# Reviewing a minibinder against a protein-disulfide reductase

The starting design was a 65-residue helical minibinder set against a eukaryotic protein-disulfide reductase. All structures and binding effects described here are computed estimates, and none was measured.

Target sequence: MSIVDLLGTSLKSKAGDVETATALKGKAVVALYFSAHWCPPCRGFTPVLADKYKALVGDGKAFEVVFVSSDKDEASFDEYYAEQPWLALPFGSRDVKAALSKKYKVSGIPSLVLLDGDGAIITKDGRSAVMEGDFPSWASENIDRESS

Starting design: EPISEEEMRRAMRRLFPKFMREYMEIARGFDDPEEVEMNFGSEEHLMEMFMYYVMEKLREERAAQ

Backbone model:
Amino acid sequence: MSIVDLLGTSLKSKAGDVETATALKGKAVVALYFSAHWCPPCRGFTPVLADKYKALVGDGKAFEVVFVSSDKDEASFDEYYAEQPWLALPFGSRDVKAALSKKYKVSGIPSLVLLDGDGAIITKDGRSAVMEGDFPSWASENIDRESS
Amino acid sequence: EPISEEEMRRAMRRLFPKFMREYMEIARGFDDPEEVEMNFGSEEHLMEMFMYYVMEKLREERAAQ
Repeated sequence: MSIVDLLGTSLKSKAGDVETATALKGKAVVALYFSAHWCPPCRGFTPVLADKYKALVGDGKAFEVVFVSSDKDEASFDEYYAEQPWLALPFGSRDVKAALSKKYKVSGIPSLVLLDGDGAIITKDGRSAVMEGDFPSWASENIDRESS
Repeated sequence: EPISEEEMRRAMRRLFPKFMREYMEIARGFDDPEEVEMNFGSEEHLMEMFMYYVMEKLREERAAQ
């Protein structure tokens, strides 16, 4: 199952809608970020993830994040996504969100699921890796080689 | 300045009713039973949410003086 099969053909970006295949082409790690603005630990984690993301992308790492929202309506989704520098699953993709949650057995938010560029699981415990600063050890070898 | 255990206990007692009202209102906004179970069905998750809520409120209160 390709990463486009998992996420659908279109994603949201800070610059508007983008084709999933184009946006994720060449990424060594794609992080699915299950989150919602109503969730206090999510509000605490998002800035931490944003700092790591900006550092990795600024350092040329092939890393992307896709926000998968559990916000209750699109207005709440839009407000929360305004705080995030990465991509998002369109709010209307509720069936895709449900399928992802089931596939990866997401239980509780925030959750961060790390996938490689083919959509295979690297880890379902990406939140812990980011909080502990252990990113290089779970990042693909491609990310580490590109940053060196 | 670190938050003392006494300050934390008082904040938790003070904020718990407010948190529970907000939490239950959010949970009632979801129609899908699987989503409700995923987001709201765990005591562990509820306790984590409450802990972060309290810390967030205390940080805001200290910042406001």

The binder's Ile26, Phe30, Asn39, Phe40 and Met49 surrounded the target's loop residue Trp38. Its third helix lay across the target's Pro40 and Pro41, while its Met38 and His45 met the target loop from Val106 to Ile109. Binder Glu35, Glu48 and Glu56 formed salt bridges with target Lys97, Arg127 and Arg43, respectively. Every change below was made to the binder, on the best design so far.

## H45F/Y53W

Predicted engagement of the target by the H45F/Y53W candidate was essentially unchanged. Phe45 kept the histidine's contacts with target Gly108 and Ile109 and added Trp38 and Cys39, while Trp53 rested on Pro40 as the tyrosine had. Binder Met38 lost its hold on the target loop, so gains and losses may have cancelled. The starting design stayed.

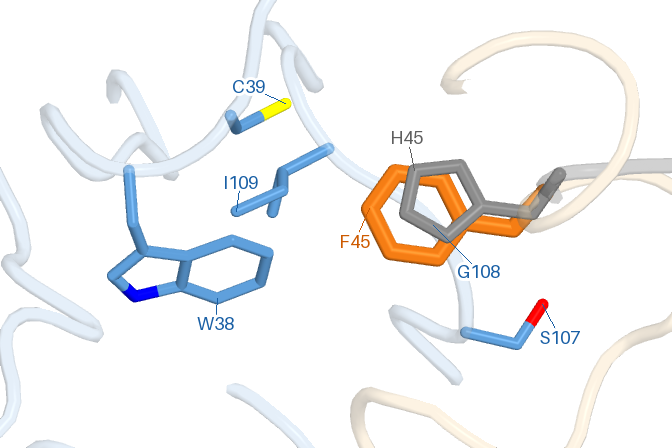
H45F beside target Trp38, Cys39, Gly108 and Ile109, with the old side chain gray, the new one orange and target residues blue. These views use one predicted model apiece and draw its polar contacts as dashes; only those that persist from model to model count as bonds in the text.

## I26L

With I26L, the modelled binder held the target about as firmly. Either isomer lay against target Trp38 from the first helix, and the change was not kept.

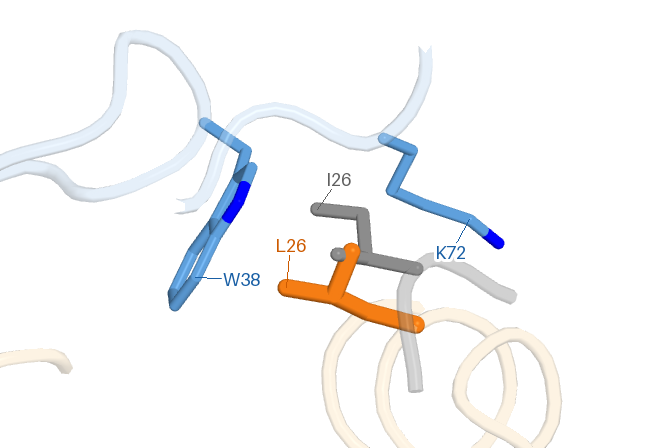
I26L beside target Trp38 and Lys72.

## F30Y

The predicted grip of the F30Y candidate neither tightened nor loosened appreciably. Loop residue Phe30 had touched target Trp38, Ser70 and Lys72; tyrosine hydrogen-bonded to Trp38 and to the backbone of the other two. Those bonds may only have repaid the cost of taking a hydroxyl out of water. Phe30 stayed.

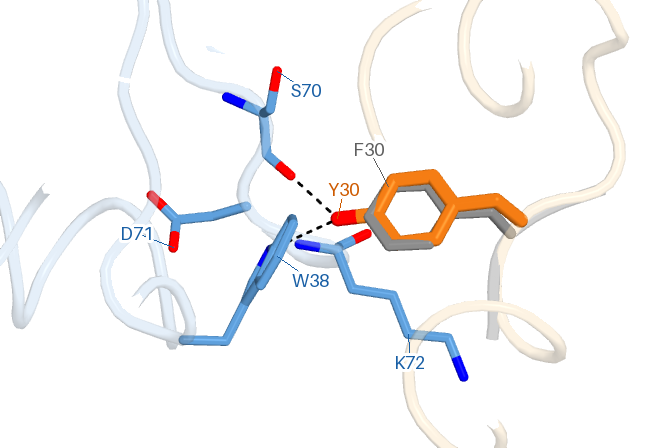
F30Y beside target Trp38, Ser70, Asp71 and Lys72.

## E48Q

E48Q was a setback for predicted binding. In the third helix, Glu48 had lain against target Pro41 and paired with Arg127, whereas glutamine made no lasting contact. Since the two are similar in size, the charge probably mattered.

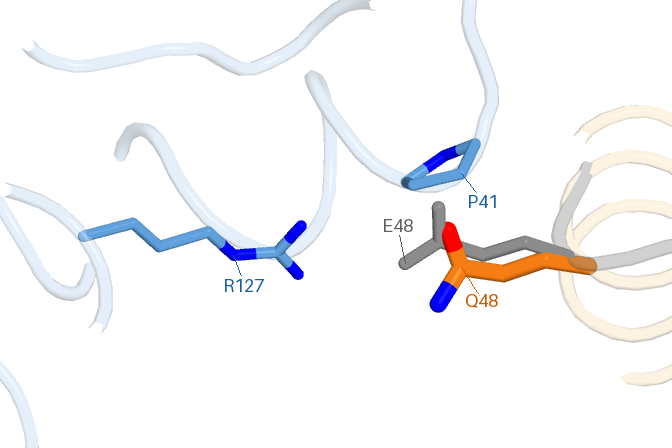
E48Q beside target Pro41 and Arg127.

## F30T/Y52I

Computed engagement by the F30T/Y52I candidate waned sharply, and no reliable pose emerged. The changes removed binder rings that had covered target Trp38 and the two prolines. Smaller, branched side chains may have covered them poorly, but neither change could be blamed alone.

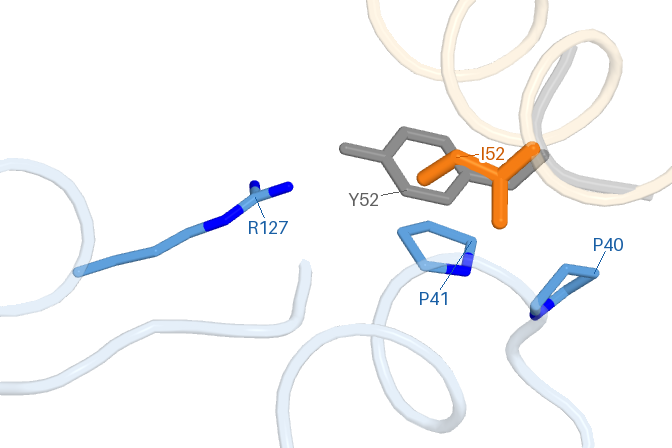
Y52I, laid onto the earlier design's pose, beside target Pro40, Pro41 and Arg127.

## I26V

With I26V, the binder was expected to hold the target about as firmly. Valine still reached target Trp38, suggesting some latitude in size here. Ile26 remained.

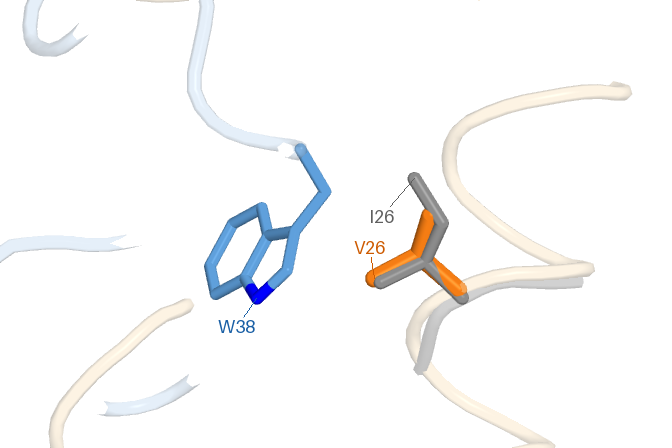
I26V beside target Trp38.

## E35I/F40K

The modelled grip of the E35I/F40K candidate loosened greatly, leaving its placement uncertain. The second helix gave up both the acid paired with target Lys97 and a ring against Trp38. Either loss, or the new charge near the tryptophan, could have been responsible.

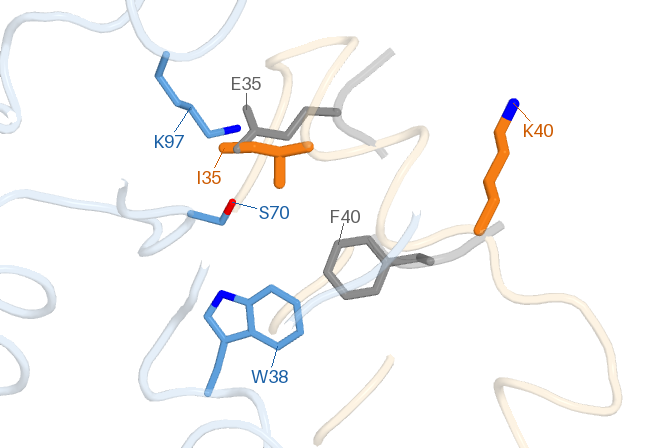
E35I/F40K, laid onto the earlier design's pose, beside target Trp38, Ser70 and Lys97.

## E56K

E56K was a major setback for predicted binding and yielded no dependable pose. Binder Glu56 had paired with target Arg43, so reversing its charge probably turned attraction into repulsion.

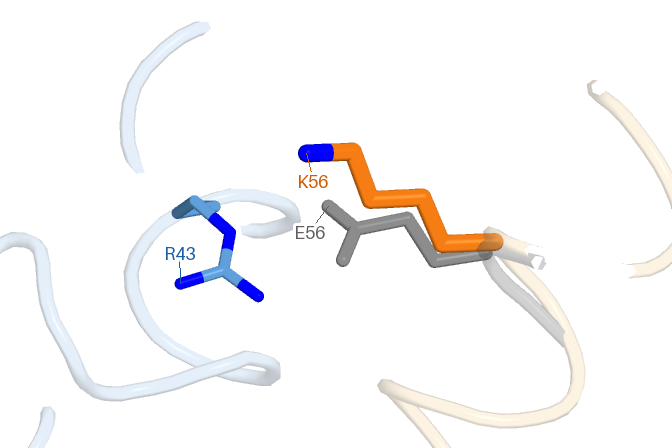
E56K, laid onto the earlier design's pose, beside target Arg43.

## Y52F

Predicted engagement by the Y52F candidate held roughly steady. Phenylalanine covered target Pro40 and Pro41 as tyrosine had, so the hydroxyl appeared dispensable. The change was not adopted.

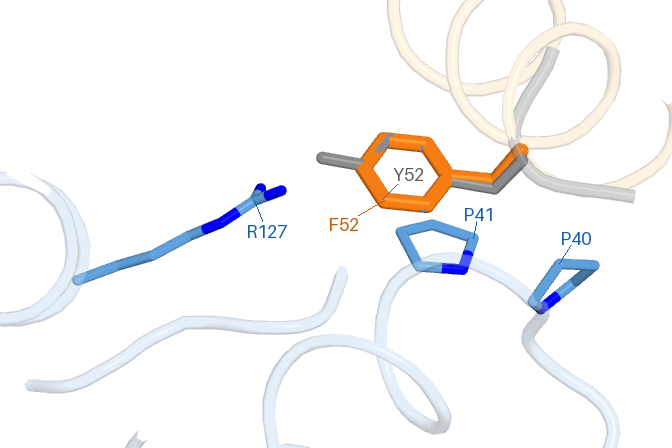
Y52F beside target Pro40, Pro41 and Arg127.

## E48D/Y52L

With E48D/Y52L, the modelled binder held the target less firmly. The shorter Asp48 only grazed target Arg127, and Leu52 touched Pro41 and Pro110 instead of Pro40 and Pro41. The binder shifted, gaining some contacts but losing its salt bridges to target Lys97 and Arg43. Keeping an acid at 48 was not enough in this pairing.

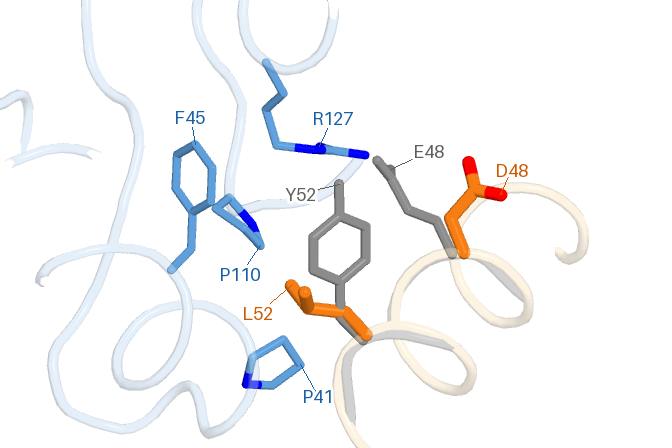
E48D/Y52L, with the old binder laid onto the new pose, beside target Pro41, Phe45, Pro110 and Arg127.

## F30I/E48P

The computed grip of the F30I/E48P candidate loosened. Ile30 scarcely reached target Trp38, and Pro48 only brushed Pro41, with no bridge to Arg127. Proline may also have strained the third helix. New contacts from binder Tyr23 did not compensate.

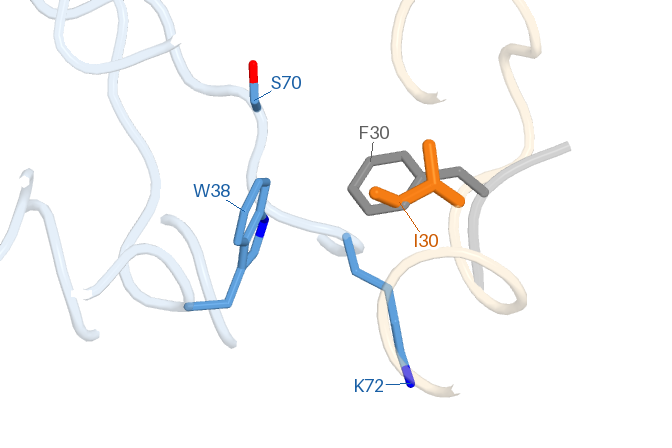
F30I beside target Trp38, Ser70 and Lys72.

## M38Q/H45N

M38Q/H45N was a large improvement for predicted binding and became the best design so far. Binder Gln38 lay against target Ser101 instead of Val106 and kept the backbone hydrogen bond to Gly108. Asn45 still touched Gly108 and now hydrogen-bonded to the backbone of Ile109. Binder Tyr23 also gained contacts with target Trp38 and Pro40, while Tyr53 left Pro40. Amides plausibly suited the loop's exposed backbone, though the gain belonged to the pair.

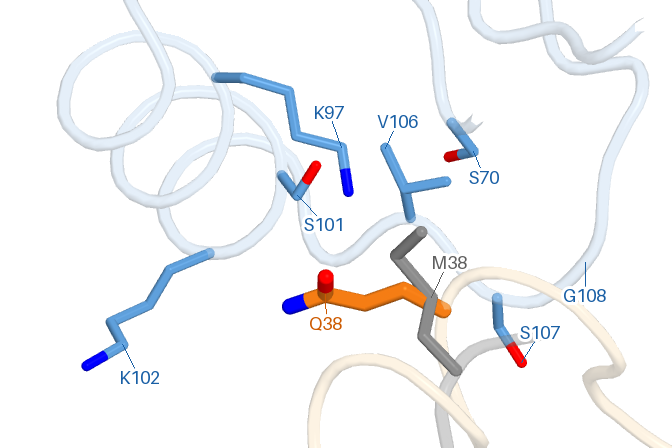
M38Q beside target Lys97, Ser101, Val106 and Gly108.

## E35S

Predicted engagement by the E35S candidate waned steeply. Binder Glu35 had by now only grazed target Lys97; serine made no stable contact, and binder Asn45 stopped resting on Gly108. These small differences did not explain so large a drop, though longer-range charge attraction may have contributed.

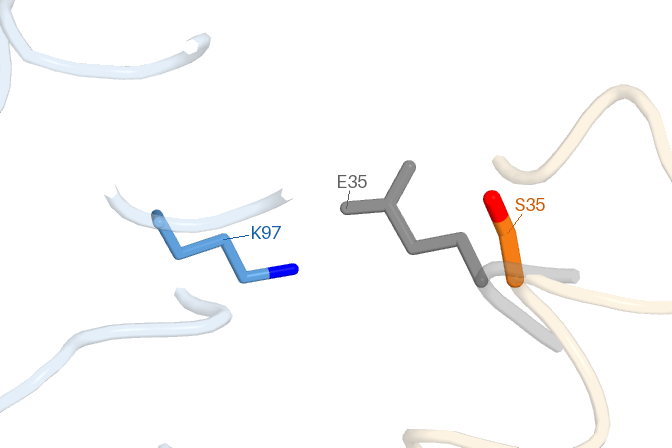
E35S beside target Lys97.

## I26L with Gln38 and Asn45 in place

With I26L, the binder was now predicted to hold the target less firmly. Leucine still touched target Trp38, but binder Tyr23 lost its contacts with Trp38 and Pro40. Those contacts were absent from the starting design, which may be why the same change had been neutral there.

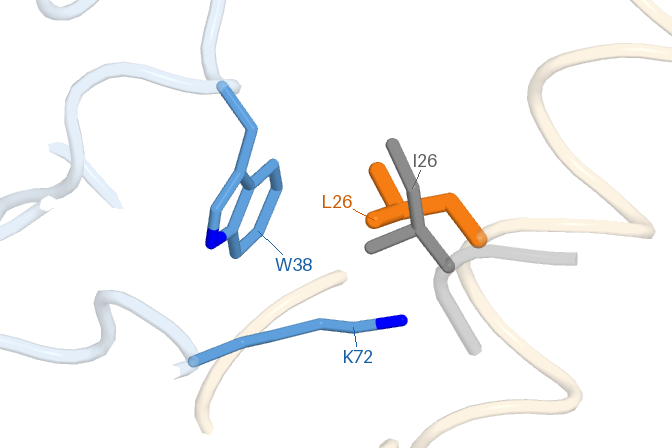
I26L beside target Trp38 and Lys72.

## N45F

The modelled grip of the N45F candidate loosened greatly. Phenylalanine touched target Trp38, Cys39 and Ile109 but could not supply asparagine's hydrogen bond to the Ile109 backbone, and binder Tyr23 disengaged. The earlier Phe45 had replaced a histidine that also lacked this bond, consistent with the bond being worth more than bulk.

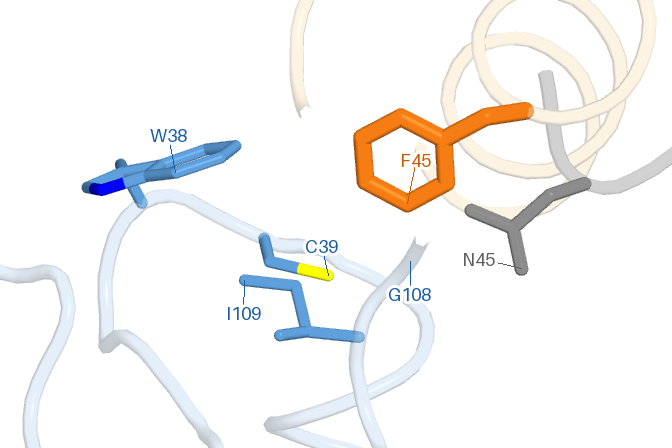
N45F beside target Trp38, Cys39, Gly108 and Ile109.

## G29L/F40T

G29L/F40T was a severe setback for computed binding. Leu29 reached target Lys72, where glycine had made no lasting contact, but Thr40 only skimmed Trp38 and Gly108, and binder Tyr23 came away. Losing the Phe40 ring was a plausible cause, although it was never changed alone.

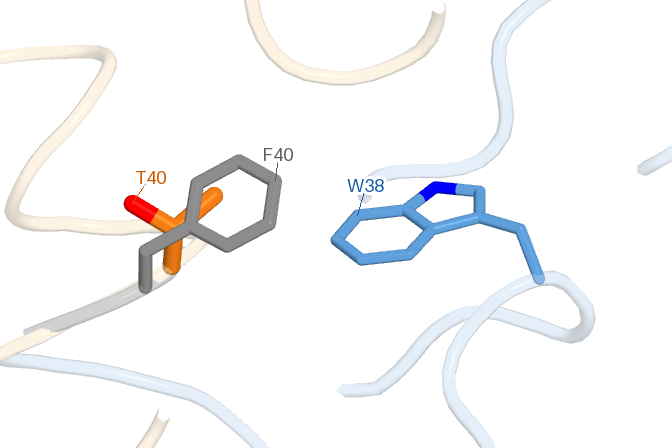
F40T beside target Trp38.

## F30H/E48A

Predicted engagement by the F30H/E48A candidate waned markedly. His30 traded contact with target Trp38 for a hydrogen bond to the Ser70 backbone, and Ala48 lost Pro41 and Arg127. Binder Asp31 and Asp32 found salt bridges to target Arg94 and Lys97, but binder Glu37 and Gln38 released Ser107, Ser101 and Gly108. The new pairings apparently could not replace the old ones.

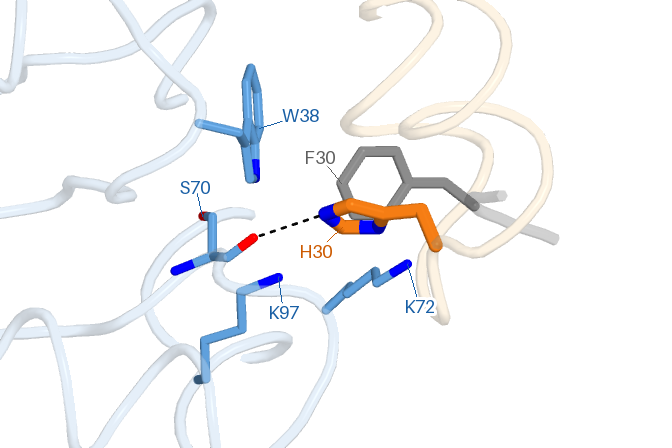
F30H beside target Trp38, Ser70, Lys72 and Lys97.

## Y23M

With Y23M, the modelled binder held the target more firmly, and the change was kept. In the first helix, Tyr23 had touched target Trp38 and Pro40 and hydrogen-bonded to the Trp38 backbone. Methionine simply lay against Trp38, and binder Tyr53 returned to Pro40. The flexible side chain may have eased crowding there, and the tyrosine's hydrogen bond was evidently not essential.

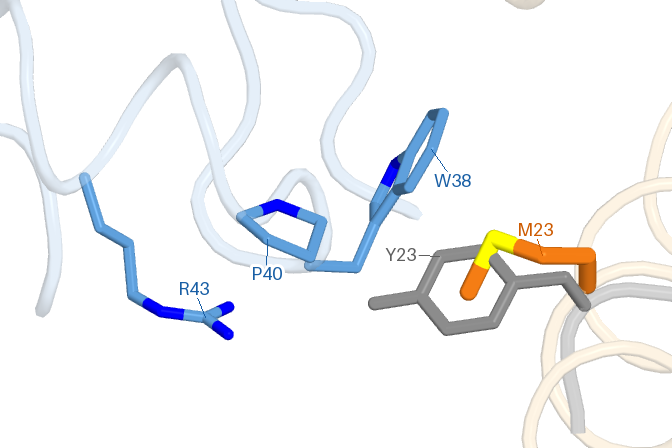
Y23M beside target Trp38, Pro40 and Arg43.

## What this target wants

The best design overall carried Y23M/M38Q/H45N. Its interface was modelled with confidence, and its predicted binding was far better than the starting design's.

Final design: EPISEEEMRRAMRRLFPKFMREMMEIARGFDDPEEVEQNFGSEENLMEMFMYYVMEKLREERAAQ

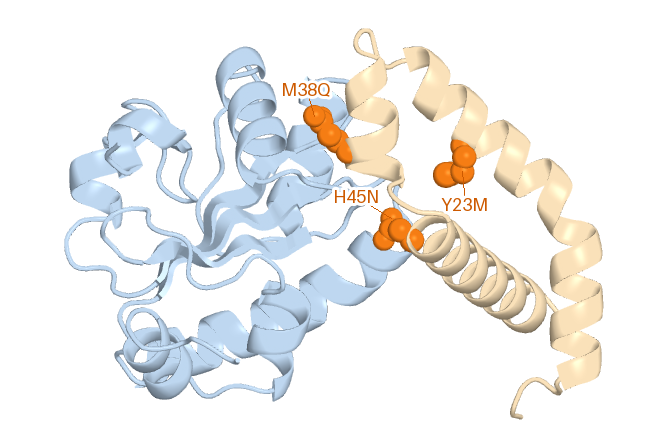
The final complex, with the target pale blue, the binder pale orange and side chains that differ from the start as orange spheres.

The predictions favored nonpolar cover for target Trp38, supplied by binder Met23, Ile26, Phe40 and Met49, and an aromatic ring at binder 52 over the target's prolines. Along the target's Ser107 to Ile109 loop, they favored hydrogen bonding: Asn45 reached the backbone with its side chain, while binder residues 37 to 39, including Gln38, paired backbone to backbone. They also favored glutamates at binder 35, 48 and 56, facing target Lys97, Arg127 and Arg43.

The changes to avoid, on these predictions, were removing or reversing those charges and replacing Asn45 with a bulky ring. Shrinking the aromatics at binder 30, 40 or 52 also looked risky, though that evidence came only from paired changes. Even a conservative change such as I26L depended on the rest of the design.